# Mutating a nanobody against tbc-8

The target is the Rab GTPase-activating protein tbc-8 of Caenorhabditis elegans.

Target sequence: INTKEVRRMAWPYLLGLFEWNESPESRLEQFTSQYWQDIEEWRVLEAEVRRRDEEAFRAARARKAASPVREESCDVFEDPNEPTCSQHYDRENLITLFRANLHRIDKDVERCDRNLMFFSNKDNLESLRRVMYTYVRRNLEEGYTQGMCDLLAPLLVTFEDEALTLECFSLLMLRQRGKFPQRPGMSKCLLNLRSLIQVVDPQIYALISDIDYAQALSFAFRWFLLDFKRELSYECTYKVWEVIWAAQ

Starting nanobody, numbered sequentially rather than by an antibody scheme: EVQLVESGGRLVRTGGSLRLSCAASGFTLDYYAMGWFRQAPGKEREVVAAISSSGGSTWHADFVKGRFTISRDNAKNTVYLQMNSLKPEDTAVYYCATDLSGFYEVTSPSEFDYWGQGTQVTVSS

Co-folded model of the target and the binder:
């Protein structure tokens, strides 16, 4: 796949959004309609989040003693077995959880790929923000993890279509879930790397064999977490991602 | 890269007025609270004024209340400090700063992520 236009056509199939014999036009319209409905829904929640940000600002200044506001925000502990279960939160808990995620997203969006001309345009940064907000709203149990914007950004640059980007990103994230904190997939990647080092360079292996493998190979965490995205140019990243996706 | 650039600092007489500007590049101010700080020679940096992301709430330190006004123009990605009735005690390097984490409960300079290089304001007797 050599051009952006060919990638726009092929990537949805490589990621498994469409079957290779499928003609996608009606599904694309459905994705777009659903995407904007989702935005209208979370904009109401976002407005509540911003009102709370305003209240926190006023409260912090009024106190002067300037301790963080403590008791009314996040509660004592989150019970992983909450009786209402994970599909729906009561409105207060939903707003609180969404607020924490939005703050994490906002920080990463402002720092993501700012050296790329596409993201020197403020409108494109806002597109990135909207897609990420929508993804996280759909997936609040998972929430936002630092680095998701790095995986999202190349898709948005390629598609320039927010709804299609969201659907493809959702499938990419399913492939990536094994690598998130508390998952065995990252440990497998690091152990495989250690075994490869043992074969390729026994002298380096001897140097690291006295150290816990996760500590010794910590430099590779970002390689596997982001599928080398921060290690390569966008063009090289595209080629690596296409190989990864085709191999599945 | 995130940059904050202050401008407008100069020498003014006691009782004079001055407007400082803080222009942001590399990020959108719309989502973040902003603050003005100052540091006189031999003293610690102190907060002068703060403004919420929307501009709907402002805060001013007691030593400048009624004399200084913080404001923002999100369309120009700029925050201002209007300084009236200047006193020799207002002589300092003035800095703008923000915390990109989006938490608005910060009152300490050590909790801000990004700072400008500062602009010198000197008030003569």
């Amino acid at each position: 796949i050599n051009t952006k236009e060919v990638r726009r056509m092929a990537w949805p199939y490589l990621l498994g959004l469409f079957e290779w014999n499928e003609s996608p036009e009606s599904r694309l319209e459905q994705f777009t309609s659903q995407y904007w409905q989702d935005i209208e829904e979370w904009r109401v929640l976002e407005a509540e989040v911003r009102r709370r940000d305003e209240e926190a600002f006023r409260a912090a200044r009024a106190r002067k003693a300037a301790s963080p506001v403590r008791e009314e925000s996040c509660d004592v502990f989150e019970d992983p077995n909450e009786p209402t279960c994970s599909q729906h939160y009561d409105r207060e808990n939903l707003i609180t959880l969404f607020r924490a995620n939005l703050h994490r997203i906002d920080k990463d969006v402002e720092r993501c790929d700012r050296n790329l001309m596409f993201f020197s345009n403020k409108d494109n940064l806002e597109s990135l923000r909207r897609v990420m907000y929508t993804y996280v709203r759909r997936n609040l149990e998972e929430g936002y993890t630092q680095g998701m914007c790095d995986l999202l950004a190349p898709l948005l640059v390629t598609f320039e279509d927010e709804a299609l980007t969201l659907e493809c990103f959702s499938l990419l994230m399913l492939r990536q879930r094994g690598k998130f904190p508390q998952r065995p997939g990252m440990s497998k990647c690091l152990l495989n790397l250690r075994s490869l080092i043992q074969v390729v360079d026994p002298q380096i292996y001897a140097l690291i064999s006295d150290i816990d493998y996760a500590q010794a190979l910590s430099f590779a965490f970002r390689w596997f977490l982001l599928d080398f995205k921060r290690e390569l140019s966008y063009e090289c990243t595209y080629k690596v991602w296409e190989v990864i996706w085709a191999a599945q | 890269e995130v940059q904050l650039v202050e401008s407008g600092g100069r020498l003014v007489r006691t009782g004079g007025s001055l407007r400082l500007s803080c222009a942001a590049s590399g990020f959108t101010l719309d989502y973040y609270a902003m603050g003005w700080f100052r540091q006189a020679p031999g003293k610690e940096r102190e907060v002068v004024a703060a403004i919420s992301s929307s501009g709907g709430s402002t805060w001013h330190a007691d030593f400048v209340k009624g004399r200084f006004t913080i404001s923002r123009d999100n369309a120009k990605n700029t925050v201002y400090l209007q300084m009236n009735s200047l006193k020799p005690e207002d002589t300092a390097v003035y800095y703008c700063a923000t915390d990109l984490s989006g938490f608005y409960e910060v009152t300490s300079p050590s909790e801000f992520d990004y700072w400008g290089q500062g602009t010198q304001v000197t008030v003569s007797s």

Every structure and binding outcome here is computed, not measured.

## Thr28 to Arg, Ser53 to Trp, Gly102 to Tyr

The first candidate mutates the binder's Thr28 to Arg in CDR1, Ser53 to Trp in CDR2 and Gly102 to Tyr in CDR3, and scores as poorly as the starting design. Neither molecule can be placed reliably on the target, so there are no contacts to compare. The starting design remains the parent.

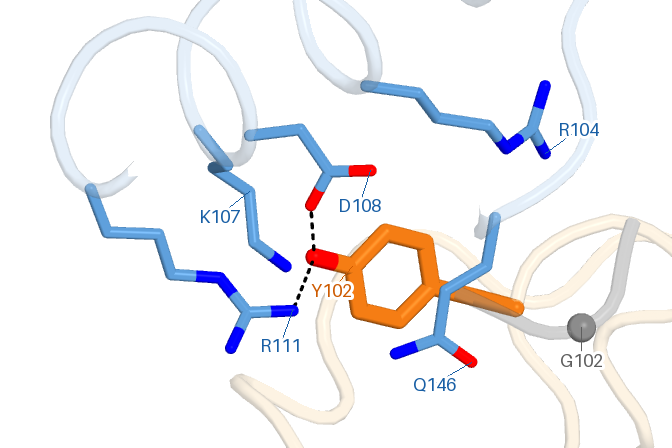
Gly102 to Tyr near target Arg104, Lys107 and Arg111, with the old binder overlaid on the new, the old residue in gray, the new in orange and target residues in blue. These views use one predicted model apiece and draw its polar contacts as dashes; the text counts only contacts that most of the models share.

## Ser53 to Trp

Taken alone, Ser53 to Trp leaves the prediction equally poor. A large aromatic side chain at this CDR2 position does not settle where the nanobody sits, and the mutation is dropped.

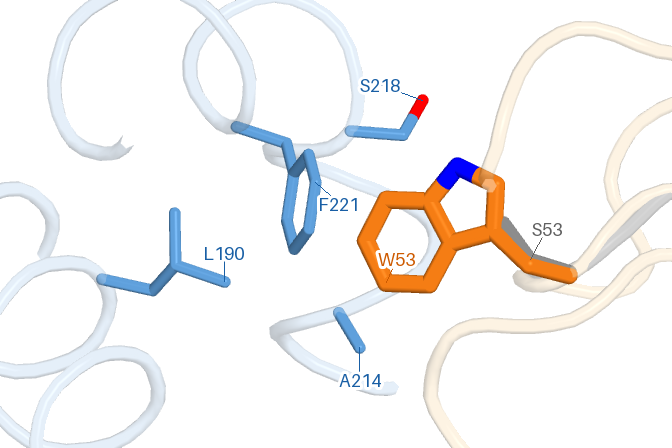
Ser53 to Trp, old binder overlaid on new, with target Leu190, Ser218 and Phe221.

## Ser53 to Arg

Ser53 to Arg is predicted to improve binding. A credible complex appears, with the arginine forming a salt bridge to target Asp53. It also lies near the like charge of target Arg50, so the site may suit a cation only partly. This candidate becomes the parent.

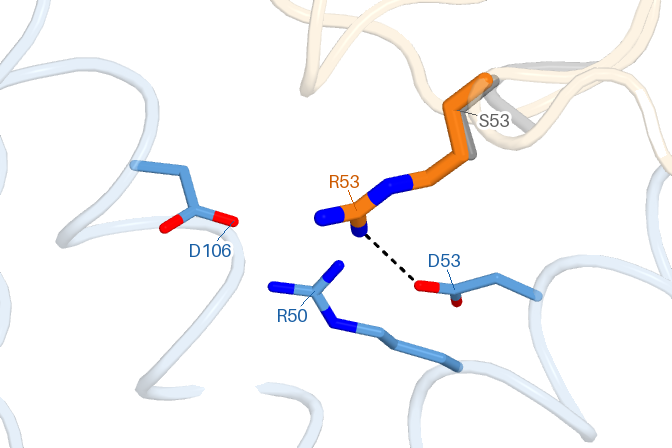
Ser53 to Arg with target Arg50, Asp53 and Asp106.

## Gly102 to Tyr

With Gly102 to Tyr in CDR3, the candidate scores below the parent. The glycine has no consistent target contact, yet replacing it makes the binding geometry uncertain. The loop may need glycine's flexibility or lack room for a ring. Glycine stays.

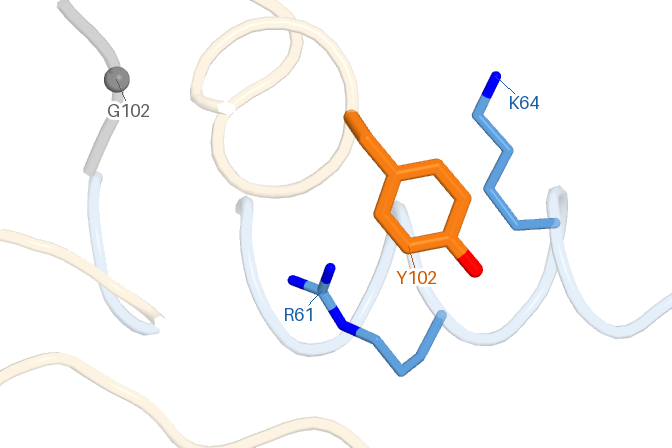
Gly102 to Tyr, old binder overlaid on new, with target Arg61 and Lys64.

## Val106 to Leu

The predicted effect of Val106 to Leu, also in CDR3, is negative. Valine makes no lasting contact with the target, and the leucine variant has no dependable placement. The contacts do not explain the loss, and the parent is kept.

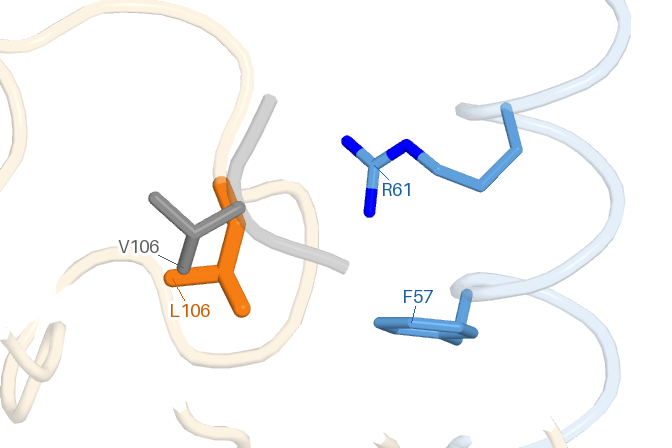
Val106 to Leu with target Phe57 and Arg61.

## Phe103 to Gly

Phe103 to Gly underperforms in silico. In the parent, this CDR3 ring rests against target His103 and Asp106; without it, the complex is no longer well defined. Lost packing and a looser loop are both plausible causes. The mutation is discarded.

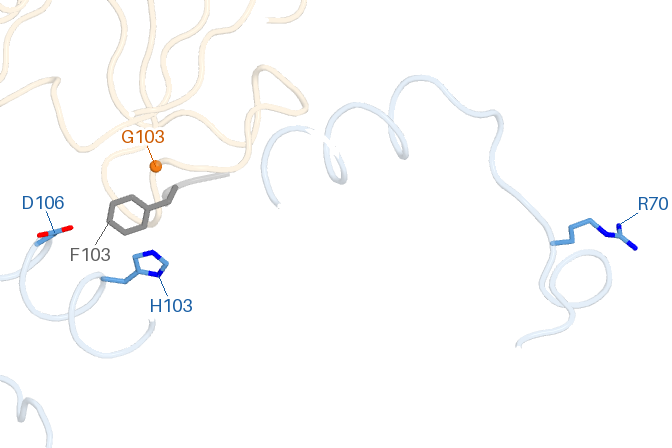
Phe103 to Gly with target Arg70, His103 and Asp106.

## Gly56 to Asp

Gly56 to Asp in CDR2 scores about level with the parent. The glycine only grazes target Glu54, and the mutant's placement is too uncertain to show what the aspartate does. The parent is unchanged.

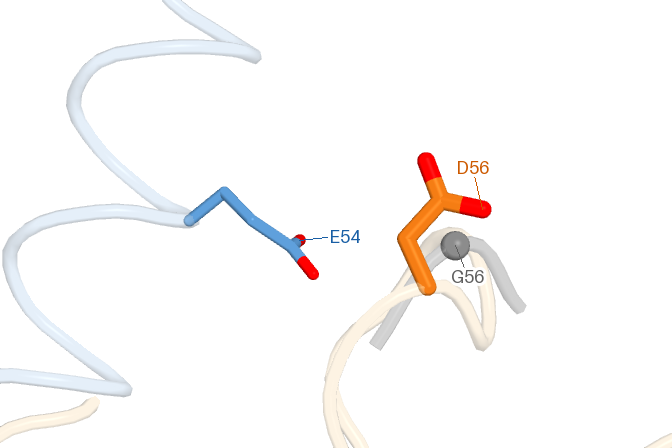
Gly56 to Asp with target Glu54.

## Gly26 to Glu, Arg53 to His, Phe103 to Lys

When Gly26 to Glu, Arg53 to His and Phe103 to Lys are combined, predicted binding is far stronger. In CDR1, Glu26 keeps glycine's backbone hydrogen bond to target Arg114 and adds a salt bridge to it. His53 gives up the salt bridge to target Asp53, but lies against that residue and target Arg50, hydrogen bonding to the latter's backbone. A mostly neutral ring plausibly relieves the repulsion between arginines. Lys103 loses phenylalanine's packing and merely brushes target Ala60.

The nanobody also shifts. Its Phe27 and Tyr32 engage target Glu110, and its Leu100 meets target Lys107, while its Thr28 and Asp30 loosen their hold on target Lys122. No single mutation can be credited, and all three pass into the new parent.

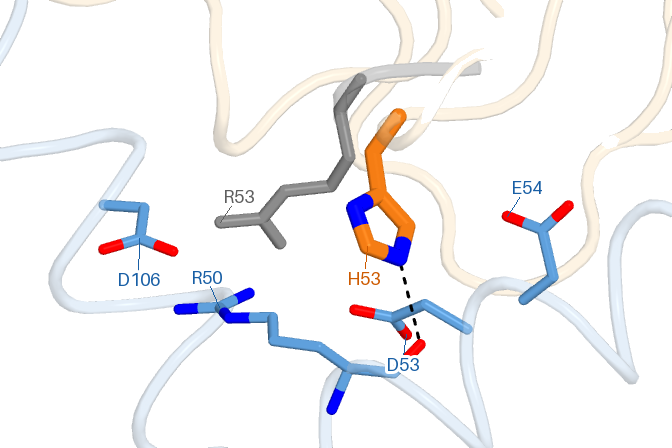
Arg53 to His with target Arg50, Asp53, Glu54 and Asp106.

## Ala50 to Ser, Gly102 to Tyr, Lys103 to Gly

Together, Ala50 to Ser, Gly102 to Tyr and Lys103 to Gly are predicted to impair binding. Ser50 in CDR2 preserves alanine's contact with target Phe57, and both it and the Gly103 backbone hydrogen bond to target Arg61. Where Gly102 only skims target Arg99 and His103, tyrosine hydrogen bonds to target Arg50 and Asp106.

However, binder Tyr104 loses its packing against target Asp53 and Phe57, and binder Leu100 leaves target Lys107. The new polar bonds may not repay those losses. The parent stands.

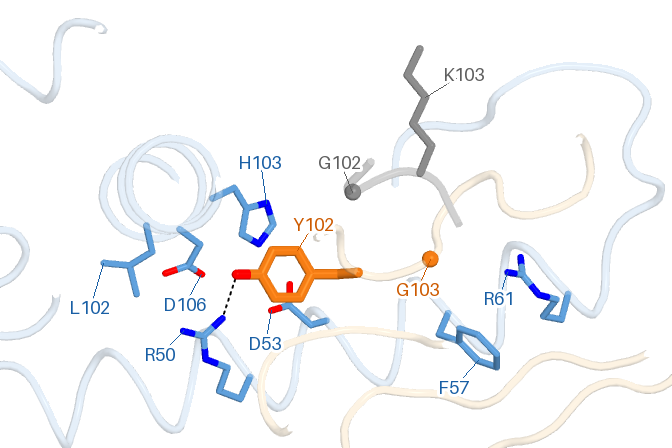
Gly102 to Tyr and Lys103 to Gly, old binder overlaid on new, with target Arg50, Asp53, Arg61 and Asp106.

## Gly56 to Asp, Lys103 to Gly

Pairing Gly56 to Asp with Lys103 to Gly probably has a negative predicted effect. Asp56 brings a like charge close to target Glu54, and Gly103 finds no stable partner. The binder gains hydrogen bonds from Tyr32 and Ser101 but loses its Glu26 salt bridge and His53 packing. Repulsion is a reasonable suspect, although Asp56 alone makes little difference in the earlier parent. Neither mutation is kept.

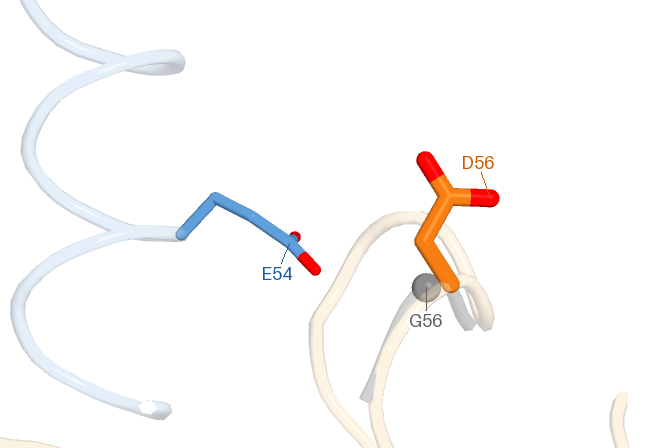
Gly56 to Asp beside target Glu54.

## Tyr104 to Trp

Tyr104 to Trp in CDR3 leaves predicted binding essentially unchanged. Both rings cover target Asp53, Ala56 and Phe57, but tryptophan lacks tyrosine's hydrogen bond to that aspartate. Aromatic packing may matter more here than the hydroxyl, though contacts also rearrange elsewhere. Tyrosine is retained.

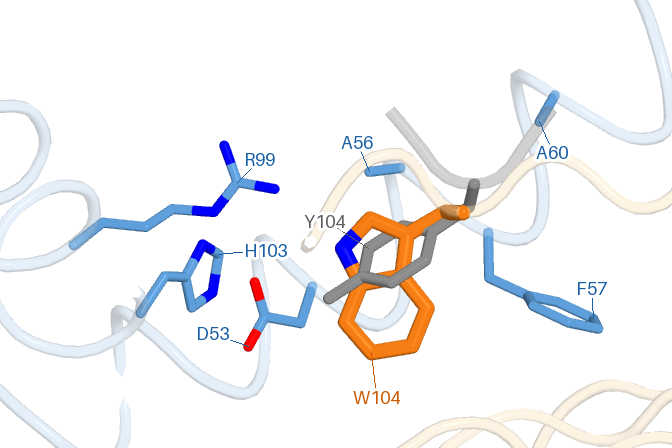
Tyr104 to Trp with target Asp53, Ala56 and Phe57.

## Thr28 to Arg, Glu105 to Asp, Thr107 to Tyr

The candidate carrying Thr28 to Arg, Glu105 to Asp and Thr107 to Tyr outperforms the parent in silico. Thr28 hardly reaches target Glu126, whereas the longer arginine lies along it and forms a salt bridge. In CDR3, Tyr107 keeps threonine's contact with target Lys64 and adds hydrogen bonds to the backbone of target Ala60 and Arg61. The shorter Asp105 loses glutamate's salt bridge to target Arg63.

Binder Tyr32 also gains a hydrogen bond to target Arg129. The gains appear to outweigh the loss, though the individual contributions are unresolved. This candidate becomes the parent.

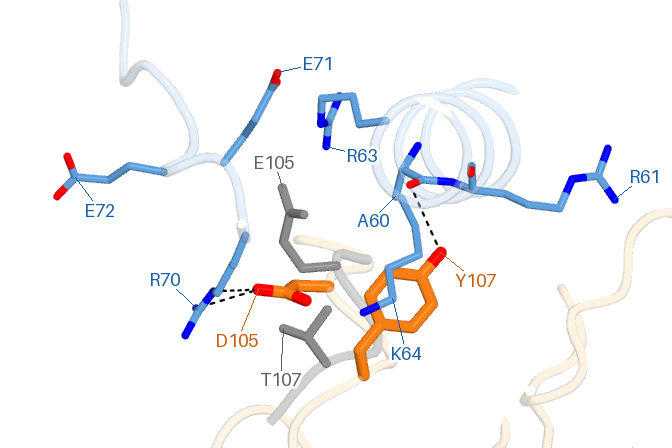
Glu105 to Asp and Thr107 to Tyr with target Ala60, Arg61, Arg63 and Lys64.

## Tyr31 to Trp, Gly102 to Tyr

With Tyr31 to Trp and Gly102 to Tyr, predicted binding is far weaker. Tyr31 in CDR1 hydrogen bonds to target Glu126; tryptophan gives this up and lies against target Arg50, Asp106 and Arg129. Tyr102 reaches target Asp53, His103 and Asp106.

Meanwhile, binder Arg28 loses its packing against target Glu126 and approaches the positive target Lys122, and binder Tyr32 loses its hydrogen bond to target Glu110. The added bulk seems to disturb the CDR1 network, and both mutations are dropped.

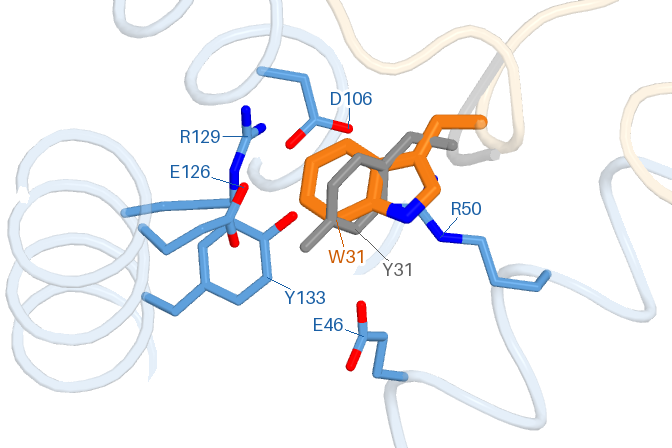
Tyr31 to Trp with target Arg50, Asp106, Glu126 and Arg129.

## Lys103 to Gly, Val106 to Phe

The predicted effect of Lys103 to Gly with Val106 to Phe is roughly neutral. Lys103 has no regular partner in this parent, and glycine makes only glancing contacts. Phe106 extends valine's contact with target Phe57 to target Ala60 and Arg61. Binder His53 and Tyr104, however, lose packing against target Asp53, which may cancel the gain. The parent is kept.

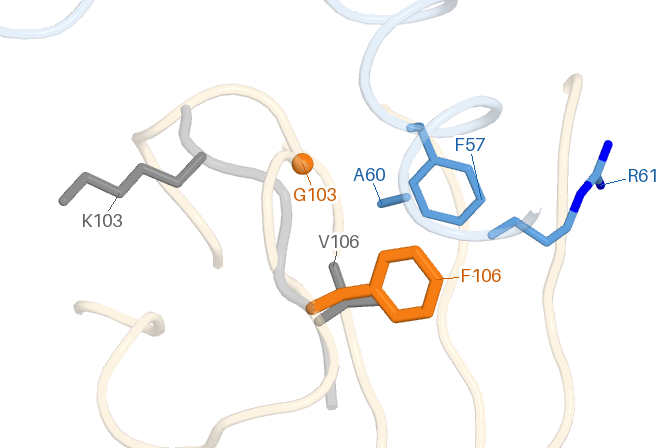
Lys103 to Gly and Val106 to Phe with target Phe57, Ala60 and Arg61.

## The resulting design

The best design carries Gly26 to Glu, Thr28 to Arg, Ser53 to His, Phe103 to Lys, Glu105 to Asp and Thr107 to Tyr. It scores far above the start, and its interface is predicted with confidence.

Final sequence: EVQLVESGGRLVRTGGSLRLSCAASEFRLDYYAMGWFRQAPGKEREVVAAISHSGGSTWHADFVKGRFTISRDNAKNTVYLQMNSLKPEDTAVYYCATDLSGKYDVYSPSEFDYWGQGTQVTVSS

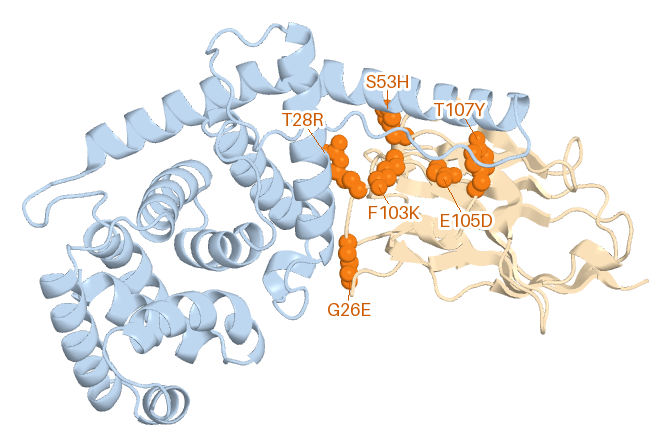
The final complex, with the target pale blue, the binder pale orange and side chains that differ from the start as orange spheres.

## What tbc-8 wants from a binder

On this mostly helical, highly charged surface, the predictions favor complementary charges: binder Glu26 against target Arg114, binder Arg28 against target Glu126, and binder Asp113 against target Lys107 and Arg111. Tyrosines at binder positions 31 and 32 combine packing with hydrogen bonds to target Glu126, Glu110 and Arg129, while binder Phe27, Leu100 and Tyr114 gather around the same Glu110.

Target Phe57 provides a hydrophobic center for the binder's small Ala33 and Ala50, an aromatic ring at 104 and a nonpolar side chain at 106. Nearby, the models favor histidine at binder position 53 beside the target's oppositely charged Arg50 and Asp53. Binder serines 52, 54 and 57 hydrogen bond to target Glu54, and a tyrosine at 107 reaches the target backbone. Binder position 103 contributes little direct contact in the final arrangement.

The predictions disfavor tyrosine in place of binder Gly102 and, less certainly, tryptophan at 31 or an acid at 56. Overall, they favor side chains that add contacts while preserving the CDR1 network and the packing around target Asp53 and Phe57.